# Substitutions in a minibinder against a DUF6504 domain-containing protein

The target is a DUF6504 domain-containing protein from the FCB group.

Target sequence: MTEEILEKVEVVCWFRGGAVLPCRFRWNGRVYRIARVSSSWESREGEHRNLHYTVSTMSGDAYEIHLDTGSMTWQLDYGYGST

Starting binder sequence: MRTARAEVDADGKYVSFEQRRLDSDGEPETVRAYFRLNDEGRPYLALAGTGPVDPHSEEAREARREYGEEEAEDGLPYLPPAVREAIRRARAAR

Backbone model:
Amino acid sequence: MTEEILEKVEVVCWFRGGAVLPCRFRWNGRVYRIARVSSSWESREGEHRNLHYTVSTMSGDAYEIHLDTGSMTWQLDYGYGST
Amino acid sequence: MRTARAEVDADGKYVSFEQRRLDSDGEPETVRAYFRLNDEGRPYLALAGTGPVDPHSEEAREARREYGEEEAEDGLPYLPPAVREAIRRARAAR
Repeated sequence: MTEEILEKVEVVCWFRGGAVLPCRFRWNGRVYRIARVSSSWESREGEHRNLHYTVSTMSGDAYEIHLDTGSMTWQLDYGYGST
Repeated sequence: MRTARAEVDADGKYVSFEQRRLDSDGEPETVRAYFRLNDEGRPYLALAGTGPVDPHSEEAREARREYGEEEAEDGLPYLPPAVREAIRRARAAR
């Protein structure tokens, strides 16, 4: 079931081919290695764009995160893990 | 909201970005980001978050080993203007 989280997180991302690719995020002191970006999209909020990603981690759980490009802040929005 | 700053470190390997802002509750928060530059002065990795962010952490070092520098490109339009300016200055100083 989807869990709404809405917490700021620390993210390591990679710049490749003009894209921003999240690689890892740290949440509650734990580092989650991203195994796959399953989807990405942009939204416009106010004066700048947000970059959104659904990702799966090496542990098998799924999450949704986004980047506010105006401030370089990352937020963990949703979790889909069952364990 | 007007205190965004970006600086190139002494050896030219990072651009540090700091922005002091108010969150939606009106409480002060500091956003920090570090952009690792390759030998040509192009960013290829970034570490970003609120609160303490450590570009020298084991997680950051592991990422630098895993993700290649050769794919870095100019023209990342999503980067804050202060960061783009700092990158341009770092490259000009080479």

All structures and binding outcomes here are computed predictions, not measurements.

## 1. Candidate L45V

On a first pass, L45V is predicted to hurt binding. The binder's L45, on its fourth strand, rests against target W14, whereas the shorter valine only grazes target V12 through F15. A backbone hydrogen bond from binder G68 to target W14 also disappears, suggesting that leucine's reach helps seat the tryptophan. The starting design remains the running best.

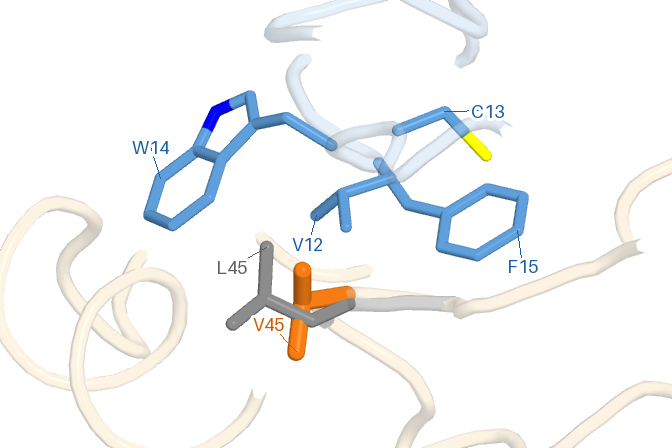
L45V beside target V12, C13, W14 and F15, with the old side chain gray, the new one orange and target residues blue. Dashes in these pictures mark polar contacts in a single prediction; only those that persist from model to model count as bonds in the text.

## 2. Candidate L47G with P52D

Swap in L47G and P52D, and predicted binding ends up far weaker. Binder L47 covers target V12 from the fourth strand, while P52, in a loop, only brushes target E10. The variant cannot be placed reliably on the target. Glycine removes a hydrophobic contact and tends to loosen strands, making it the likelier cause, though the pair is not separated. Neither substitution is kept.

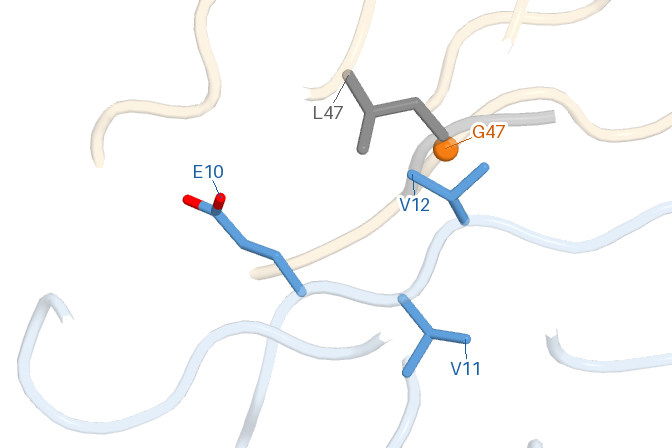
L47G near target E10, V11 and V12.

## 3. Candidate A46R with E59R

For A46R with E59R, the computed verdict is strongly unfavorable. Binder A46 pairs its backbone with target C13 and fits against target F15, while the binder's helical E59 touches target V31. No dependable binding mode emerges afterward. Arginine may crowd the alanine's site, or at position 59 repel the nearby target R24 and R33. Both are discarded.

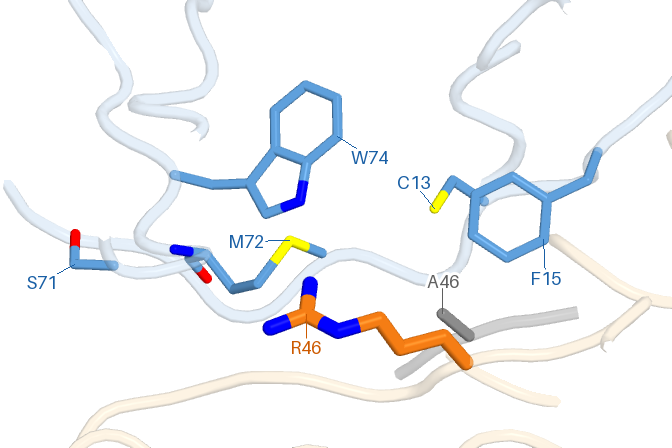
A46R, laid onto the earlier design's pose, among target C13, F15, S71, M72 and W74.

## 4. Candidate A63K

A63K on this target is predicted to be a large impairment. Binder A63, in the first helix, lies at the edge of contact with target V12 and R24, and with lysine the complex becomes uncertain. A long, positive side chain probably finds little room here, and a like charge next door. Alanine stays.

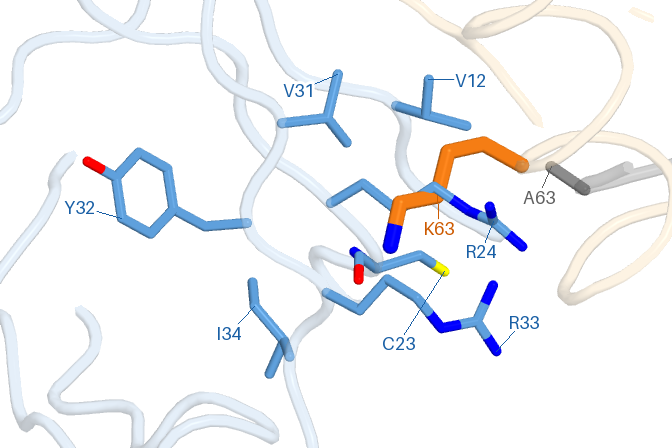
A63K, laid onto the earlier design's pose, near target V12, R24, V31 and R33.

## 5. Candidate E73Q

The E73Q variant is expected to bind more tightly than the running best. In a binder loop, E73 lies against target G17. Glutamine keeps that contact and adds a hydrogen bond to the backbone of target G18. Its neutral amide can donate hydrogen bonds as a carboxylate cannot, which may suit this glycine turn. E73Q joins the running best.

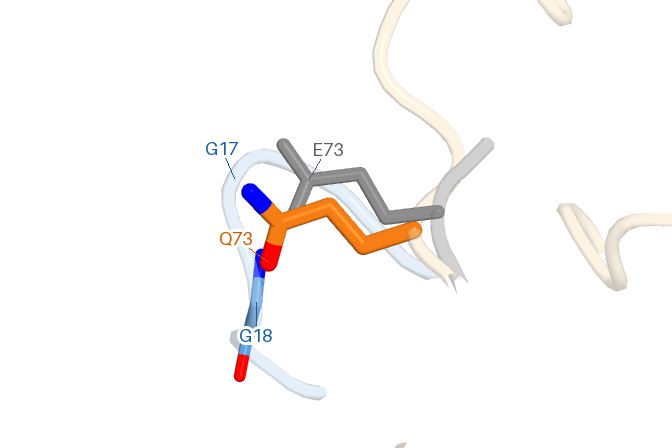
E73Q beside target G17 and G18.

## 6. Candidate G75L

At first look, G75L seems to hurt predicted binding. Binder G75 has no persistent target contact. Leucine reaches target G18, but binder L76 loses its own contact there, and binder Y78 trades hydrogen bonds with target G18 and T69 for one with target E42. The added bulk apparently disturbs its loop neighbors, and glycine is retained.

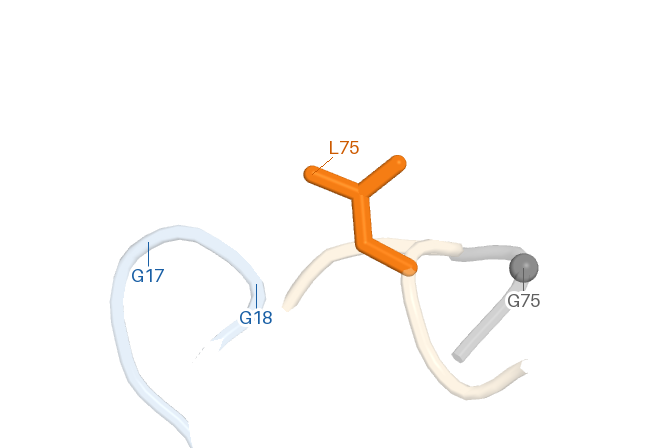
G75L next to target G17 and G18.

## 7. Candidate V31I with L45V

With V31I and L45V swapped in, modelled binding is much weaker. On the binder's third strand, position 31 shifts from target M72 and T73 to S71, a contact that binder R21 gives up. Valine at 45 again falls short of target W14. L45V is harmful alone, but the contacts do not clearly explain the larger loss here. The pair is dropped.

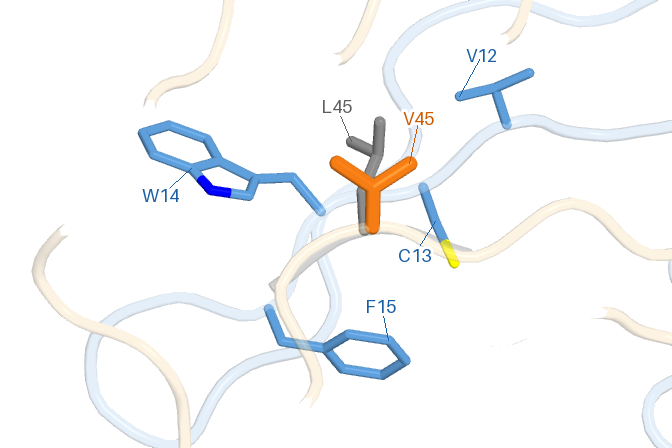
L45V opposite target V12, C13, W14 and F15.

## 8. Candidate Q19L with G75L

The predicted verdict on Q19L with G75L is strongly unfavorable. Binder Q19, on the second strand, meets target S71 in the running best, but the variant has no trustworthy placement. Losing a polar neighbor for that serine might compound the loop disturbance seen with G75L alone. Neither is carried forward.

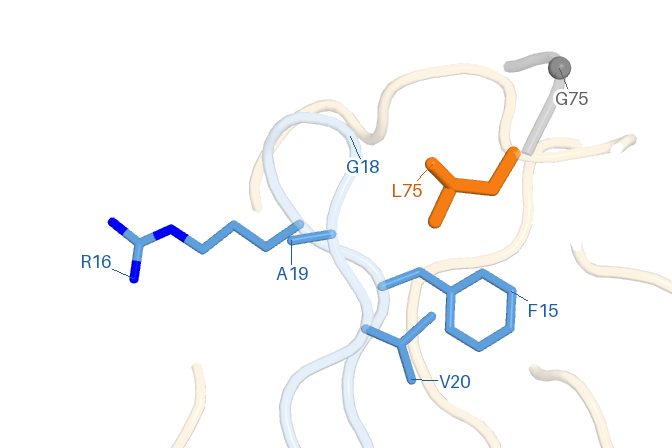
G75L with target F15, R16, G18, A19 and V20.

## 9. Candidate Y44L with L47G

Y44L and L47G together bring a large predicted impairment. Binder Y44 pairs with target F15 through its backbone, which leucine could also do, whereas glycine cannot replace binder L47 against target V12. The variant's contacts are too uncertain to read. Suspicion falls on L47G, shared with candidate 2, and the running best is unchanged.

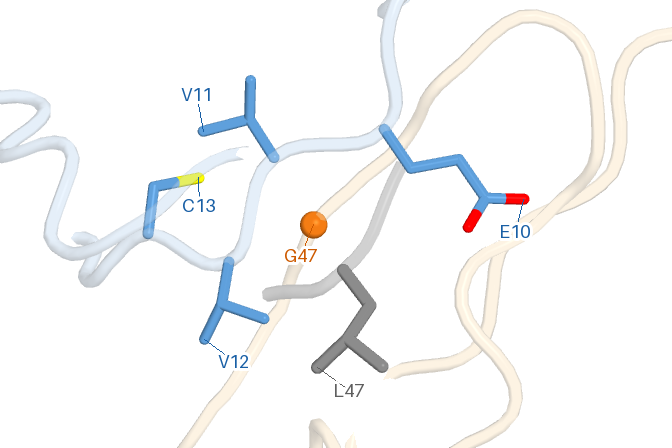
L47G alongside target E10, V11, V12 and C13.

## 10. Candidate V31I with T50V

The V31I and T50V variant should, by prediction, bind more tightly than the running best. Binder T50 only skims target K8 and T73; valine settles against K8, plausibly along its hydrocarbon stem. Binder I31 meets target S71 and T73. These nonpolar additions appear to outweigh the lost salt bridge between binder E29 and target K8, although neither earns individual credit. Both are kept.

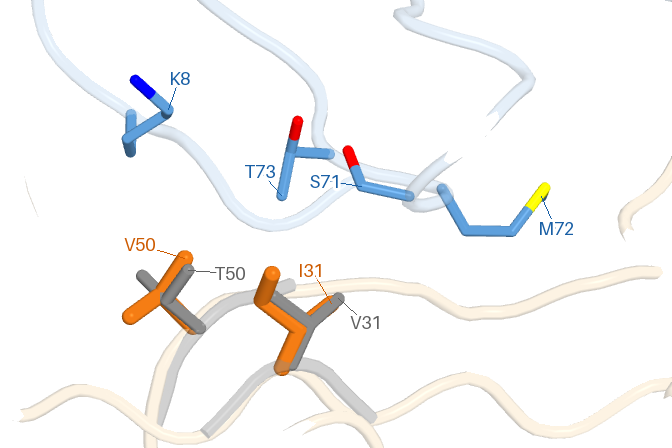
V31I and T50V with target K8, S71, M72 and T73.

## 11. Candidate Y44L with P52D

On a quick reading, Y44L with P52D helps predicted binding. Their own contacts do not explain why: binder L44 keeps the backbone pairing with target F15, and binder D52 still hardly reaches target E10. Elsewhere, binder E29 regains its salt bridge to target K8, and binder A63 contacts target V12 and replaces binder G68 in hydrogen bonding to target W14. The interface may have resettled. Both substitutions enter the running best, which further implicates L47G in candidates 2 and 9.

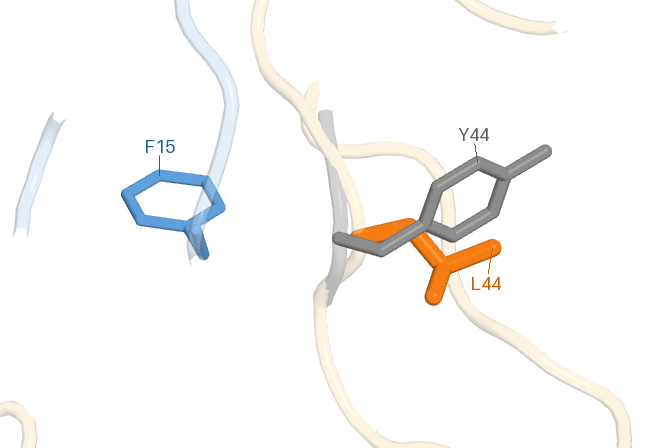
Y44L beside target F15.

## 12. Candidate Q73S

Swap in Q73S, and predicted binding ends up about level with the running best. Binder Q73 now leans on target F15. Serine preserves this and hydrogen bonds to the backbone of target F15, R16 and G18, but binder E71 loses its bond to target G17. The gains and loss may cancel. Glutamine stays.

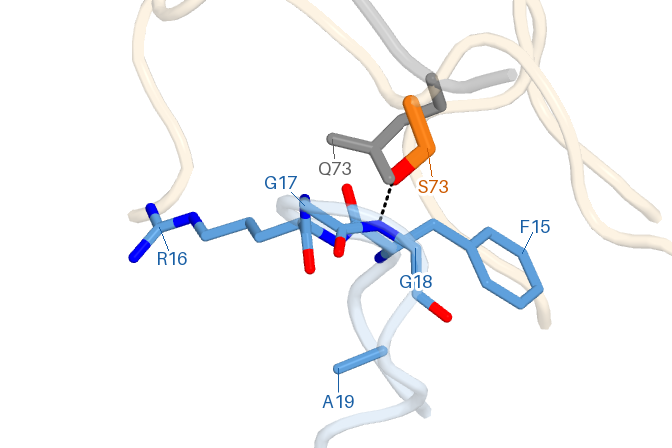
Q73S at target F15, R16, G17, G18 and A19.

## 13. Candidate E71D

For E71D, the modelled verdict is strongly unfavorable. Binder E71 reaches from its loop to hydrogen bond with the backbone of target G17. Aspartate, one methylene shorter, loses that bond, and binder A63 and Y67 lose theirs to target W14 and F15. Since the charge is unchanged, reach is the likely requirement. Glutamate is retained.

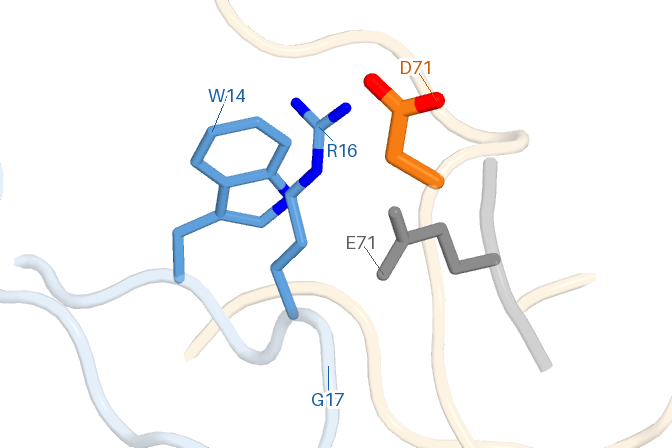
E71D near target W14, R16 and G17.

## 14. Candidate P80S

P80S on this target is a probable severe impairment, according to the prediction. Binder P80 sits against target M72, and with serine no convincing complex is found. Proline supplies both a nonpolar surface for methionine and stiffness for the loop, and either loss could matter. The substitution is rejected.

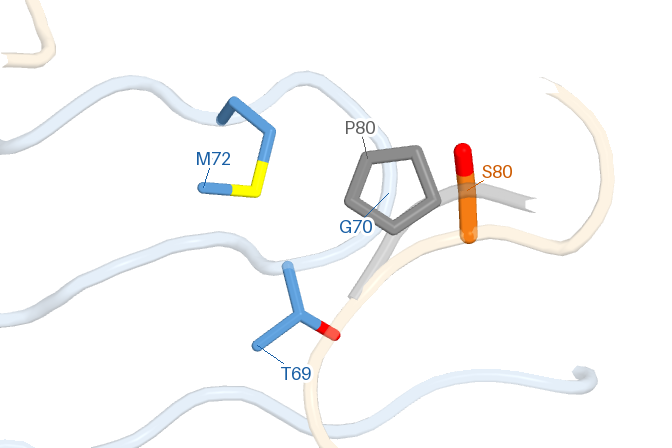
P80S beside target T69, G70 and M72.

## 15. Candidate S24D with L45V

The S24D and L45V variant is expected to bind far less tightly than the running best. Binder position 24 has no lasting target contact with either residue. Valine at 45 does reach target W14 this time, but binder A63 and E66 lose interactions with that tryptophan, and binder Y67 loses its hydrogen bond to target F15. Leucine may therefore support the wider fit around W14, though S24D could contribute. Both are discarded.

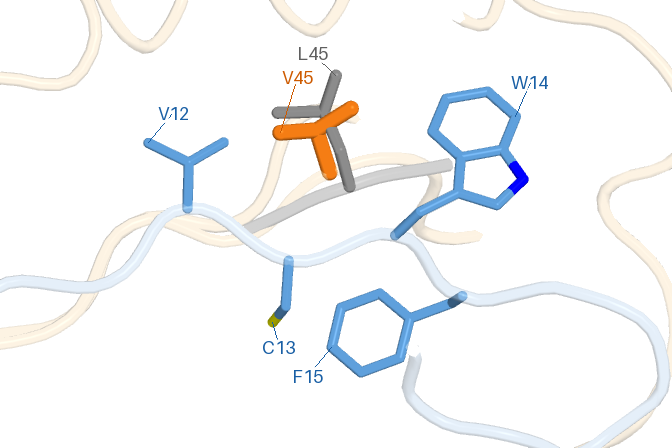
L45V with target V12, C13, W14 and F15.

## 16. Candidate D52I with P80L

A first look at D52I with P80L shows predicted binding badly hurt. Binder D52 is marginal to target E10, whereas binder P80 rests on target M72. The variant yields no reliable arrangement. Together with P80S, this suggests that proline's shape matters beyond its hydrophobicity, but D52I may share the blame. Neither is kept.

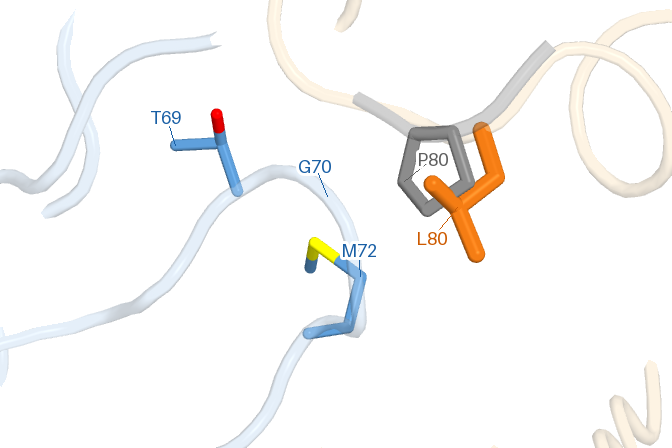
P80L near target T69, G70 and M72.

## 17. Candidate A48T with Y67I

Introduce A48T and Y67I, and computed binding comes out weaker. Binder T48 keeps the backbone pairing with target V11 and adds contacts with target M72 and W74, but binder A33 and L47 come away from target M72 and V12. Binder I67 still touches target W14 and R16, yet lacks tyrosine's contact with target F15 and the hydrogen bonds to F15 and R16. Crowding at 48 or the missing aromatic ring could be responsible. The pair is dropped.

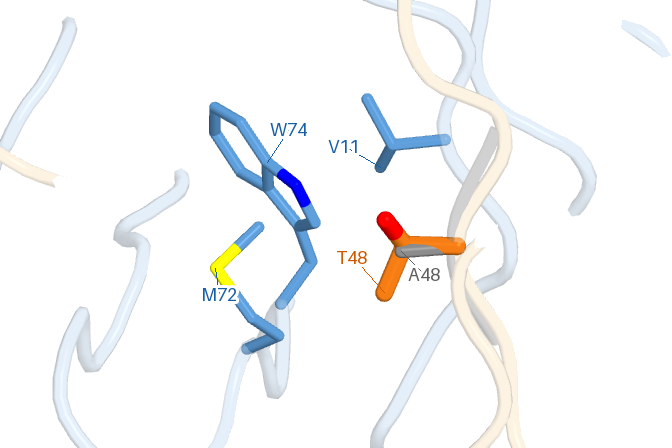
A48T among target V11, M72 and W74.

## 18. Candidate Q19R

For Q19R, the predicted verdict is neutral. Binder Q19 now only skirts target G70 and S71, while the longer arginine lies against S71. This apparently peripheral contact brings no clear benefit, and glutamine remains.

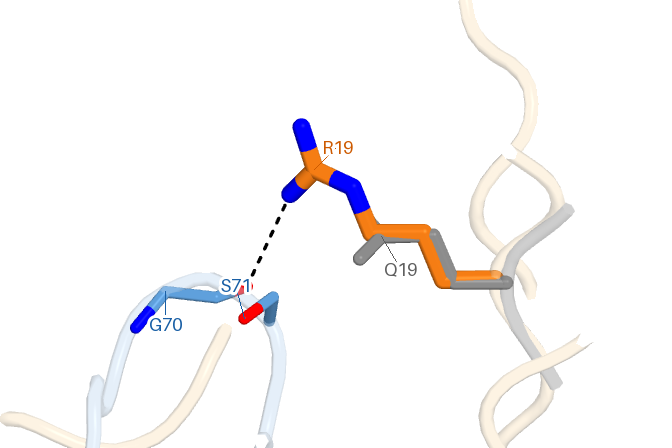
Q19R beside target G70 and S71.

## What the predictions favor

The overall best is candidate 11, carrying V31I, Y44L, T50V, P52D and E73Q. It is predicted to bind far better than the starting design, with a confidently modelled interface.

Final binder sequence: MRTARAEVDADGKYVSFEQRRLDSDGEPETIRAYFRLNDEGRPLLALAGVGDVDPHSEEAREARREYGEEEAQDGLPYLPPAVREAIRRARAAR

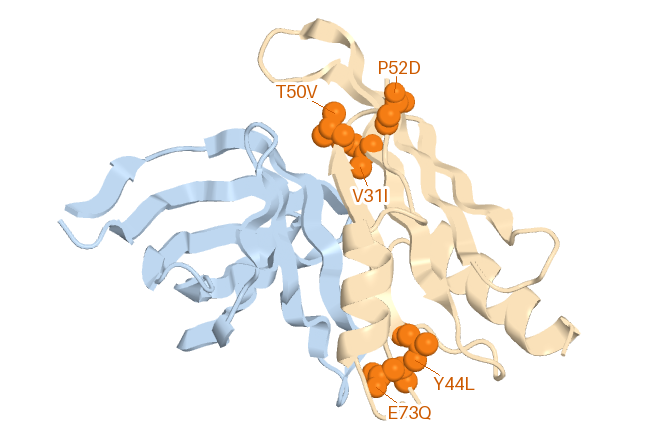
The whole final complex, with the target pale blue, the binder pale orange and side chains that differ from the start as orange spheres.

The predictions favor a binder strand whose positions 44, 46 and 48 pair their backbones with target F15, C13 and V11. Between them, leucines at 45 and 47 cover target W14 and V12. On one flank, binder F17, A33, F35 and P80 give target M72 nonpolar surroundings. On the other, the binder's helix offers acidic E59, E62 and E66 to target R24, R26 and R33, a small A63 to target V12, and an aromatic Y67 to target W14 through R16.

At the target's G17 and G18 turn, the favored binder loop has full-length glutamate at 71, a neutral polar residue at 73 and glycine at 75. Binder I31 with V50, and L44 with D52, are supported only as pairs.

The predictions argue against shortening binder L45 or E71, placing lysine at 63 or leucine at 75, and replacing P80. With less certainty, because the evidence comes from paired substitutions, they also disfavor glycine at 47, larger residues at 46 or 48, a positive charge at 59 and loss of the tyrosine at 67.